Changes to a nanobody against the ADAMTS10 disintegrin domain

The target was the disintegrin domain of human ADAMTS10 (a disintegrin and metalloproteinase with thrombospondin motifs 10).

Target sequence: QDFVYPTVAPGQAYDADEQCRFQHGVKSRQCKYGEVCSELWCLSKSNRCITNSIPAAEGTLCQTHTIDKGWCYKRVCVPFGSRPEGV

Starting nanobody, numbered sequentially along the chain: QVQLQESGGGLVQPGGSLRLSCAASGFTFSDYDMSWVRQAPGEGREWVSYINRDGDKKYYADSVKGRFTIARDNVKNTLYLLMDSLKSDDTAVYYCARNKNPASRNRIPLAFDVWGQGTQVTVSS

The predicted pose of the binder on its target:
């Protein structure tokens, strides 16, 4: 079932870098590596790649080796043309 | 039952060395990429090192490059982390983790589906 919020999924309003900055401070960003939808891995204040075991928000843009452009949906990266909104 | 069991942790002086081992069982070890992840008290988990299933691709976090070596023995189903030149900020619980399949195109796929119980490493003067 598609989820529908007013117009924008949370992960489309805040990208993974912004989500990391919310959690770890203004200098944080997503680590370059890894699949974002199952766990969001962020640079700590000491530039270490860490996670608090929390996934990126629903609708966060993602990429895997088989998906060029996708969204996080229920902790899984799904390709455009599926869920969430914006398909 | 799929299981990872770490050993080899302990107390060591700064500049010292340790070898961690991780025994794998319940799955075909040679089919999976593997990683070490560590967690200091009150901190999030920090990725440390990765090795692909064949053992010919190895990657390290910048904080450990040049000091740590990851290795695997696919005959004995065992993952290793050789730690040299240990520093106090290497103090953490070290976890053996199995990378999700298939991660063939990503050099460091930080998605894990099996975790060990952890082994404590304490670096103290």
């Amino acid at each position: 079932q598609d989820f529908v919020y007013p117009t924008v999924a949370p992960g489309q309003a805040y990208d993974a870098d912004e989500q990391c900055r919310f959690q770890h401070g203004v200098k944080s960003r997503q680590c370059k590596y890894g699949e974002v939808c199952s766990e969001l891995w962020c640079l700590s204040k000491s530039n270490r790649c860490i996670t608090n075991s929390i996934p990126a928000a629903e609708g966060t843009l993602c990429q895997t080796h088989t998906i060029d452009k996708g969204w996080c949906y229920k902790r899984v990266c799904v390709p455009f043309g599926s869920r969430p909104e914006g398909v | 039952q799929v299981q990872l069991q770490e050993s080899g942790g302990g107390l060591v002086q700064p500049g010292g060395s340790l070898r961690l081992s991780c025994a794998a069982s319940g799955f075909t070890f040679s089919d999976y990429d593997m990683s070490w992840v560590r967690q200091a008290p009150g901190e999030g988990r920090e990725w440390v090192s990765y090795i692909n299933r064949d053992g010919d691709k190895k990657y390290y976090a910048d904080s450990v490059k040049g000091r740590f070596t990851i290795a695997r023995d696919n005959v004995k189903n065992t993952l290793y982390l050789l730690m040299d030149s240990l520093k106090s900020d290497d103090t953490a619980v070290y976890y053996c983790a199995r990378n999700k399949n298939p991660a063939s195109r990503n050099r460091i796929p930080l998605a894990f589906d099996v975790w060990g119980q952890g082994t404590q490493v304490t670096v103290s003067s």

Every structure and every effect on binding described here was predicted by computer, and none was measured.

The first mutant combined F29L in the nanobody's CDR1 with K100R and A111Q in CDR3. The starting design could not be placed reliably on the target, so none of its residues had known contacts. The changes were predicted to be tolerated but brought no gain. The mutant's placement was also uncertain, and the start remained the best design so far.

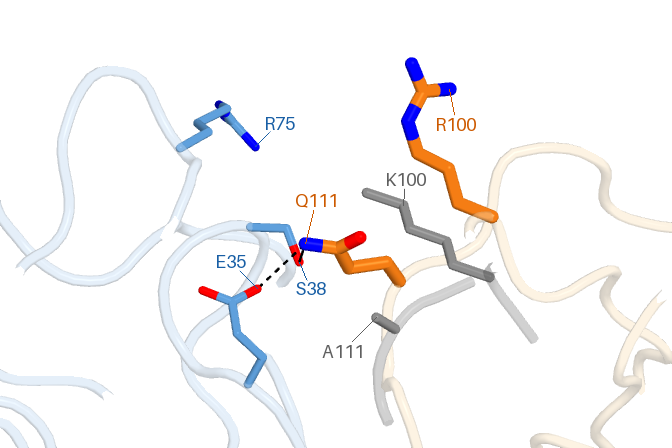
A111Q and K100R are shown with target E35, S38 and R75, with old side chains in gray, new ones in orange and target residues in blue. Throughout, dashed lines are the polar contacts of just the one model drawn; the text goes by what most predictions agree on, which may be fewer bonds.

R107Y, P109L and F112M were then made together in CDR3 of the starting design. Predicted affinity fell. No dependable binding geometry emerged, so the loss could not be traced to a contact or to any one change.

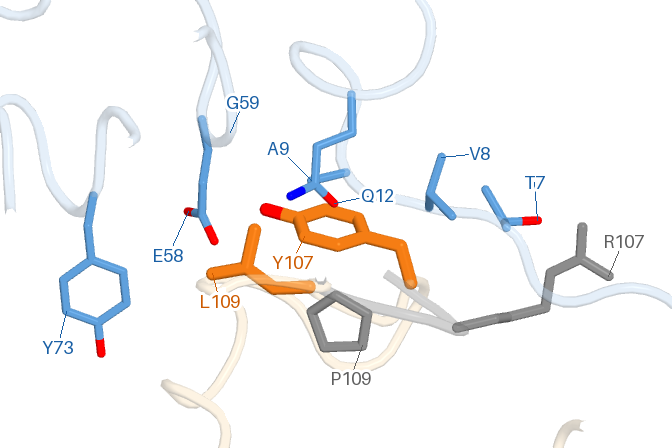
R107Y and P109L appear with target residues including V8, Q12, E58 and Y73, with the old binder superimposed on the new pose.

L110F, on its own, exchanged a branched aliphatic side chain in the starting CDR3 for an aromatic ring. This was predicted to be harmless, though no better than leucine. The complex stayed poorly defined, and the change was not kept.

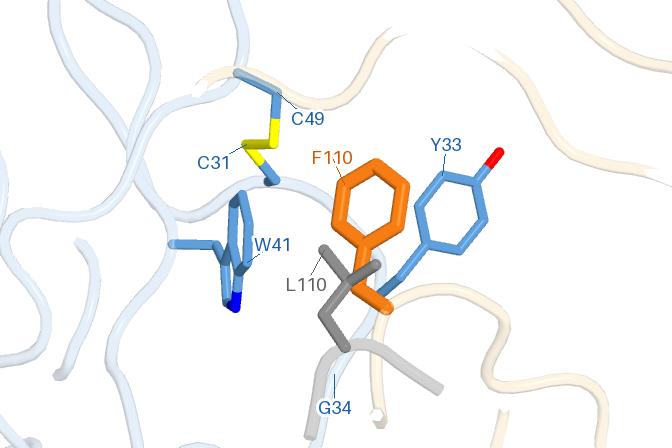
L110F is shown with target C31, Y33, G34, W41 and C49.

Another mutant of the start joined L110F to K100R and to D54K, a charge reversal in CDR2. The combination was predicted to diminish binding. There were no trustworthy contacts to explain why. L110F and K100R had each appeared in a neutral mutant, which left either D54K or the combination as the possible cause.

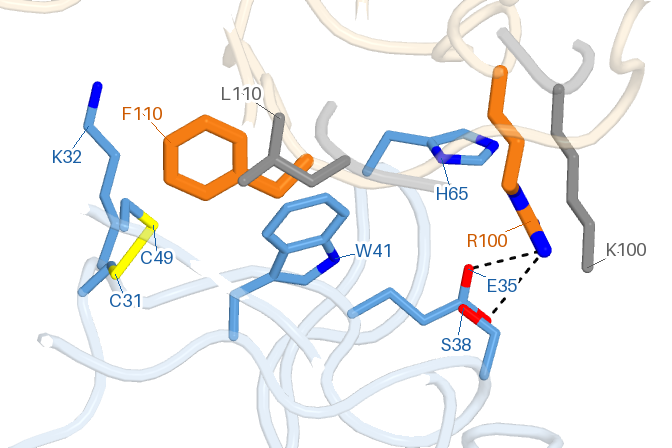
L110F and K100R are drawn with target residues including E35, S38, W41 and C49.

P102T replaced a CDR3 proline of the starting design with threonine, loosening the backbone and adding a hydroxyl. Predicted affinity held about level, and the nanobody still had no settled position on the target.

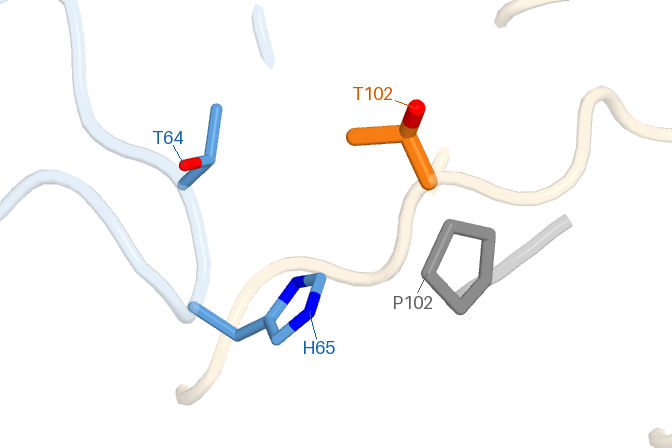
P102T is shown with target T64 and H65.

R105S and A111K removed a positive charge from one point in the starting CDR3 and added one further along. The pair was predicted to be neutral. With the binding mode unresolved, neither new side chain could be assigned a partner.

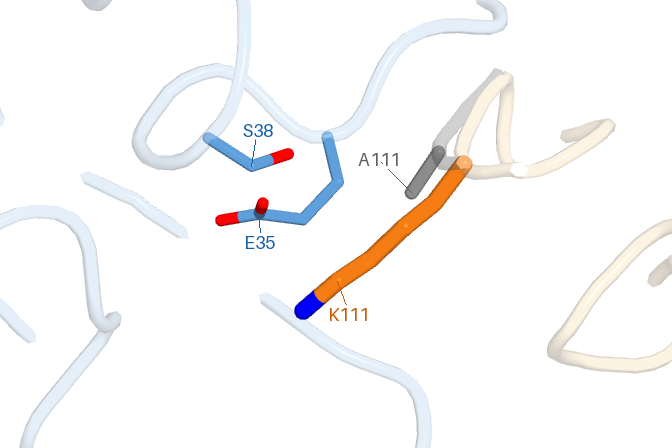
A111K appears with target E35 and S38.

P102N, R105Q and I108R put two amides into the starting CDR3 and swapped a hydrophobic residue for a charged one. Predicted binding hardly moved, and the model again offered no credible interface.

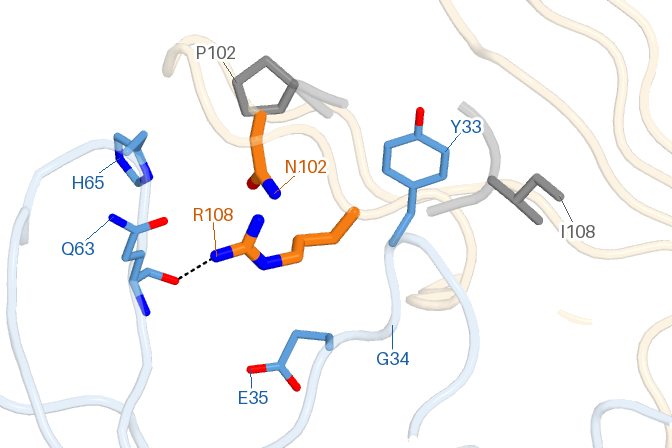
I108R and P102N are shown with target Y33, G34, E35, Q63 and H65, with the old binder overlaid on the new pose.

L110Y gave position 110 of the starting design an aromatic ring with a hydroxyl. It was predicted to be harmful. Since phenylalanine had been tolerated in the same background, the hydroxyl may have been hard to accommodate, although no reliable structure supported that inference. The start was still the best design so far.

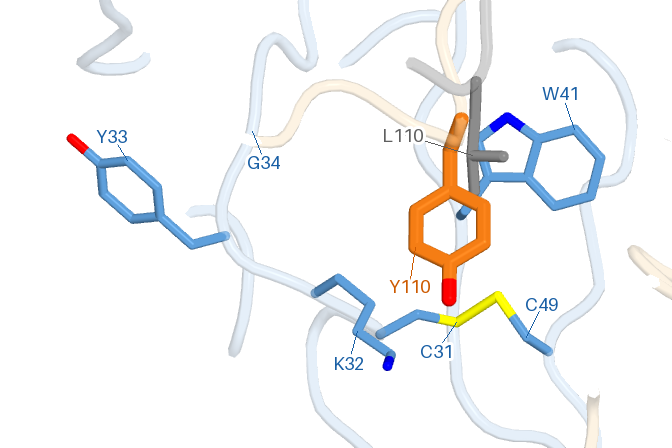
L110Y is drawn with target residues including Y33, G34, W41 and C49.

S30G and D33N in CDR1 were next combined with N99D at the base of CDR3, again replacing residues with no known contacts. Predicted affinity rose sharply, and this mutant became the best design so far. The nanobody now took up a defined position on the target, yet none of its new residues, G30, N33 or D99, made a lasting contact there. The benefit was therefore probably indirect. Adding a glycine and moving a negative charge from CDR1 to CDR3 may have altered how the loops sat, but the three changes were never separated.

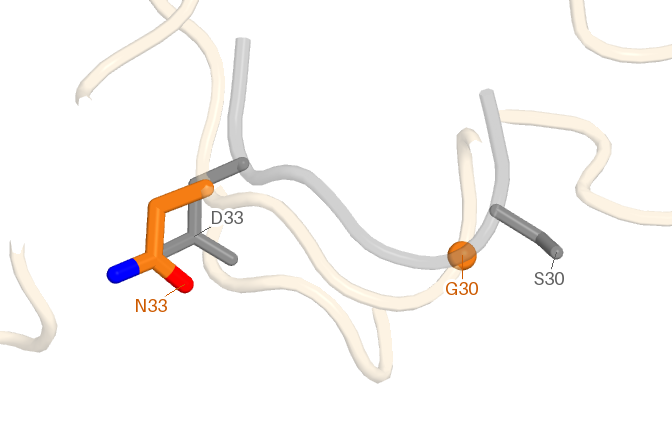
S30G and D33N are shown, with no target residue near enough to draw.

On this new background came S104T, P109G and L110F in CDR3. Binder S104 had only grazed target H65, while P109 had rested against target E35 and shared a backbone hydrogen bond with it. L110 had nestled against target Y33, G34 and W41, with a hydrogen bond from its backbone to W41. The mutant was predicted to be damaging and was dropped. Both hydrogen bonds survived, but T104 left the target, G109 no longer packed against E35, and F110 lay on target W41 and C49 without Y33 or G34. Binder W47 also lost target Y33. New contacts from binder V37, K100 and R107 to target W41, S38 and H65, respectively, did not compensate. Poorer packing along target Y33 to E35 was a plausible cause.

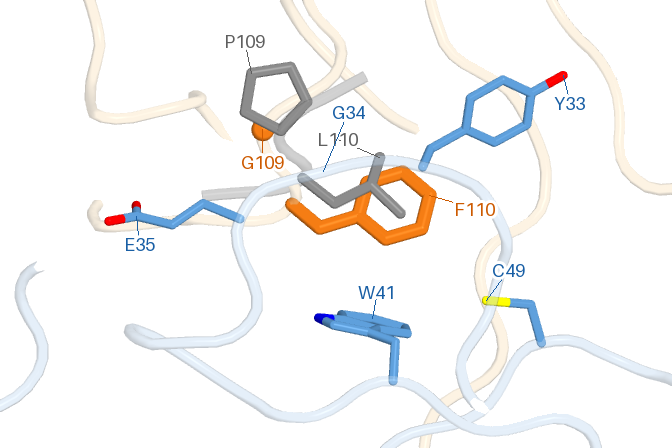
L110F and P109G appear with target Y33, G34, E35, W41 and C49.

R107Q replaced a CDR3 arginine that had hydrogen bonded to the backbone of target K32. The change was predicted to be tolerated, without advantage, and was not kept. Q107 lay against target T64 and H65 and hydrogen bonded to their backbone. Binder V37 and S104 gained packing on target W41 and H65, respectively, and a salt bridge to target R48 passed from binder D89 to E43. The gains and losses apparently balanced.

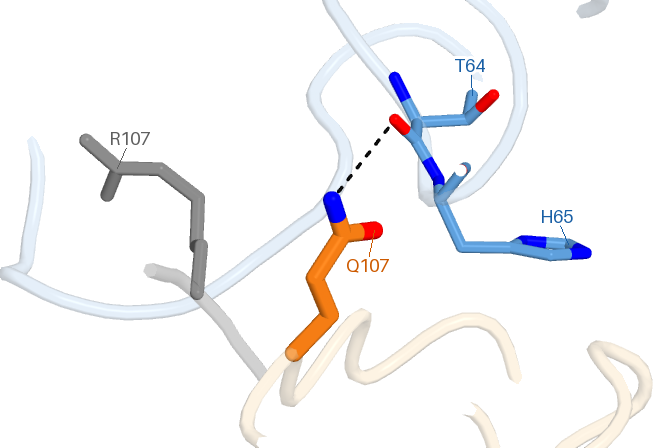
R107Q is shown with target T64 and H65, with the old binder superimposed on the new pose.

R107Y replaced the same arginine, with its bond to target K32, by tyrosine. This was predicted to boost binding, and it was carried forward. Y107 packed against target E35, T64 and H65. Glutamine had reached T64 and H65 without benefit, so the broad aromatic face probably covered this patch better. The same change had been part of an unfavorable mutant of the start, but there it came with P109L and F112M and in a different background.

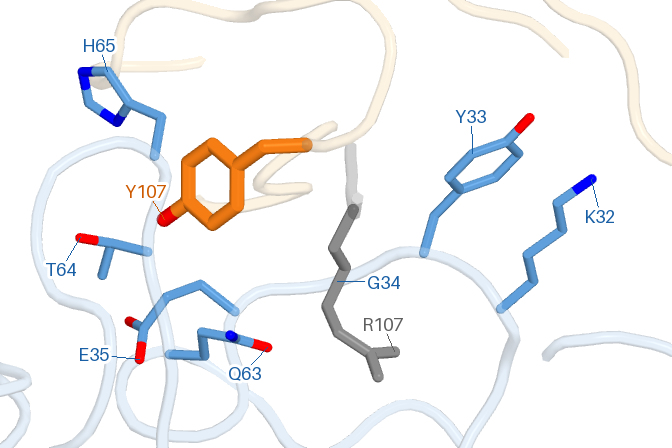
R107Y is drawn with target residues including K32, E35, T64 and H65.

D54K in CDR2 and R105P in CDR3 then altered two residues that had no persistent contact with the target. Together they were predicted to be advantageous, giving a new best design so far. Neither K54 nor P105 touched the target steadily, although binder S63 now leaned on target R48. The contacts did little to explain the gain. Proline may have stiffened CDR3 in a useful shape, but its effect could not be separated from that of the charge changes.

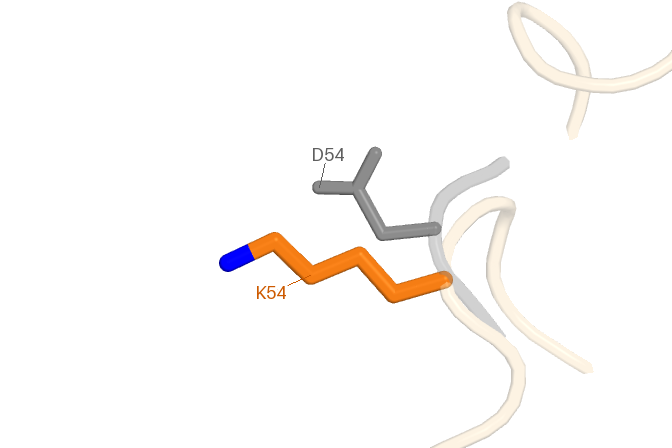
D54K is shown, with no target residue within drawing distance.

L110A shortened the binder leucine that sat against target Y33, G34 and W41 and whose backbone bonded to W41. Predicted affinity fell steeply, so leucine stayed. The nanobody no longer had a dependable position on the target. Alanine can make the same backbone hydrogen bond, so the likely loss was the hydrophobic bulk packed against the target's aromatic rings.

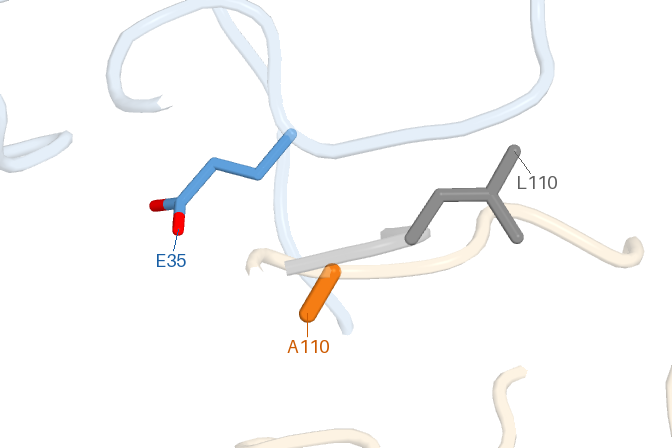
L110A appears with target E35, with the old binder overlaid on the new pose.

S104D, L110F and F112G were made together in CDR3. Binder S104 had brushed target H65, L110 had covered target Y33, G34 and W41, and F112 had also pressed on W41. The set was predicted to be severely damaging and was discarded. Once more, no well-defined complex remained. Removing the F112 ring while reshaping residue 110 probably disrupted the packing around W41, though the new charge at 104 could also have contributed.

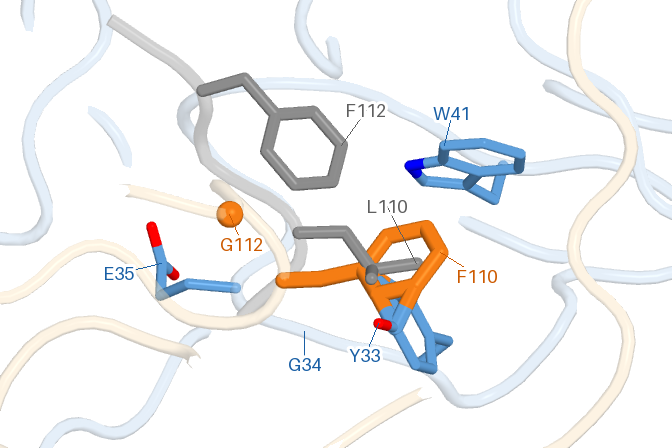
L110F and F112G are shown with target Y33, G34, E35 and W41.

Y107P put proline in place of the binder tyrosine lying on target E35, T64 and H65. It was predicted to diminish binding greatly, and tyrosine was retained. The mutant could not be placed with confidence. Arginine and glutamine had both supported a defined complex, so losing the ring was unlikely to be the whole explanation. Proline's restricted backbone may also have distorted the neighboring stretch of CDR3.

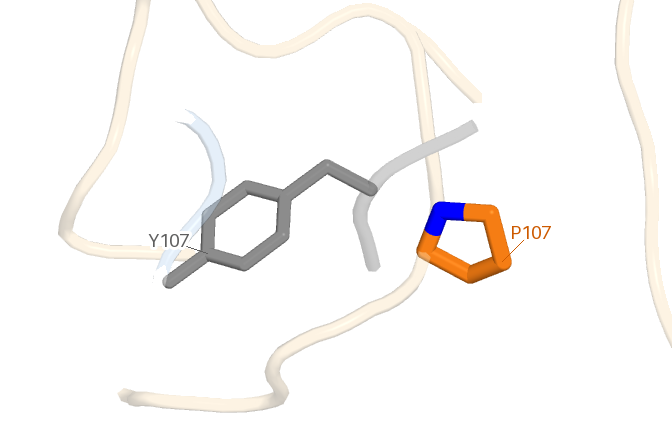
Y107P is shown with the old binder superimposed on the new pose and no target residue close enough to draw.

N101Y, A103L and P109S changed three CDR3 positions. Binder N101 and A103 had made no steady contact, and P109 had shared a backbone hydrogen bond with target E35. The mutant was predicted to be slightly helpful and was kept. Y101 packed against E35 and hydrogen bonded to it, S109 preserved the backbone bond, and L103 found no lasting partner. Binder V37 and P105 gained contact with target W41 and H65, respectively, while binder S63 lost target R48. The added hold on E35 may explain the small gain, but N101Y was not tried alone.

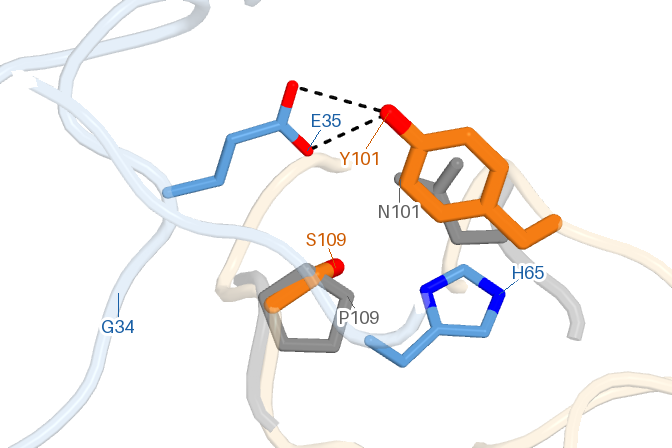
P109S and N101Y are drawn with target G34, E35 and H65.

That mutant was the best design overall, carrying S30G, D33N, D54K, N99D, N101Y, A103L, R105P, R107Y and P109S. Its predicted binding was far better than that of the start, and its interface was modelled with moderate confidence.

Final sequence: QVQLQESGGGLVQPGGSLRLSCAASGFTFGDYNMSWVRQAPGEGREWVSYINRKGDKKYYADSVKGRFTIARDNVKNTLYLLMDSLKSDDTAVYYCARDKYPLSPNYISLAFDVWGQGTQVTVSS

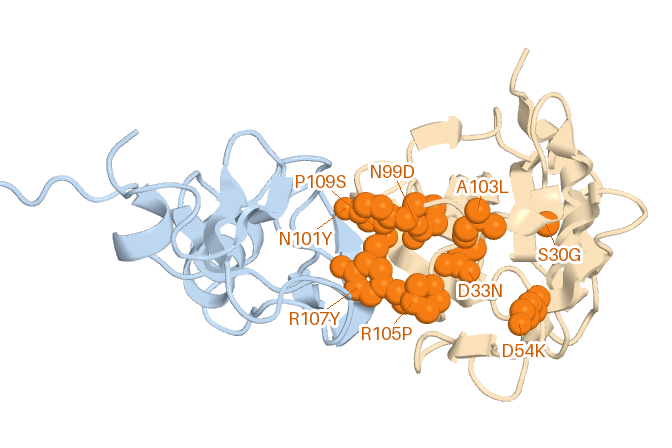
The whole final complex is shown with the target in pale blue, the binder in pale orange and the side chains that differ from the start as orange spheres.

The predictions favored a binder that surrounded target Y33 and W41 with hydrophobic side chains from both CDR3 and the framework. Binder L110 and W47 touched both rings, I108 lay on Y33, and V37 and F112 lay on W41. Leucine was the best supported choice at 110, where phenylalanine was at most neutral and tyrosine was unfavorable. Tyrosine was preferred at binder 107, against target T64 and H65, and another tyrosine at 101 may have helped by engaging target E35.

Backbone pairing also carried the modelled interface, with binder I108 and S109 bonded to target G34 and E35, and binder R45 and W47 to target strand residues T51 and C49. Acidic E46 and D89 of the binder formed salt bridges with target R48, although binder R38 put a like charge nearby. These framework positions were never varied, so their roles rested on the model alone.

Overall, the predictions favored keeping binder G30, N33 and D99 as a group, and K54 and P105 as a pair, even though their benefit seemed largely indirect. They argued against shrinking L110, against proline at 107 and, less certainly because it was never changed alone, against removing the aromatic ring of F112.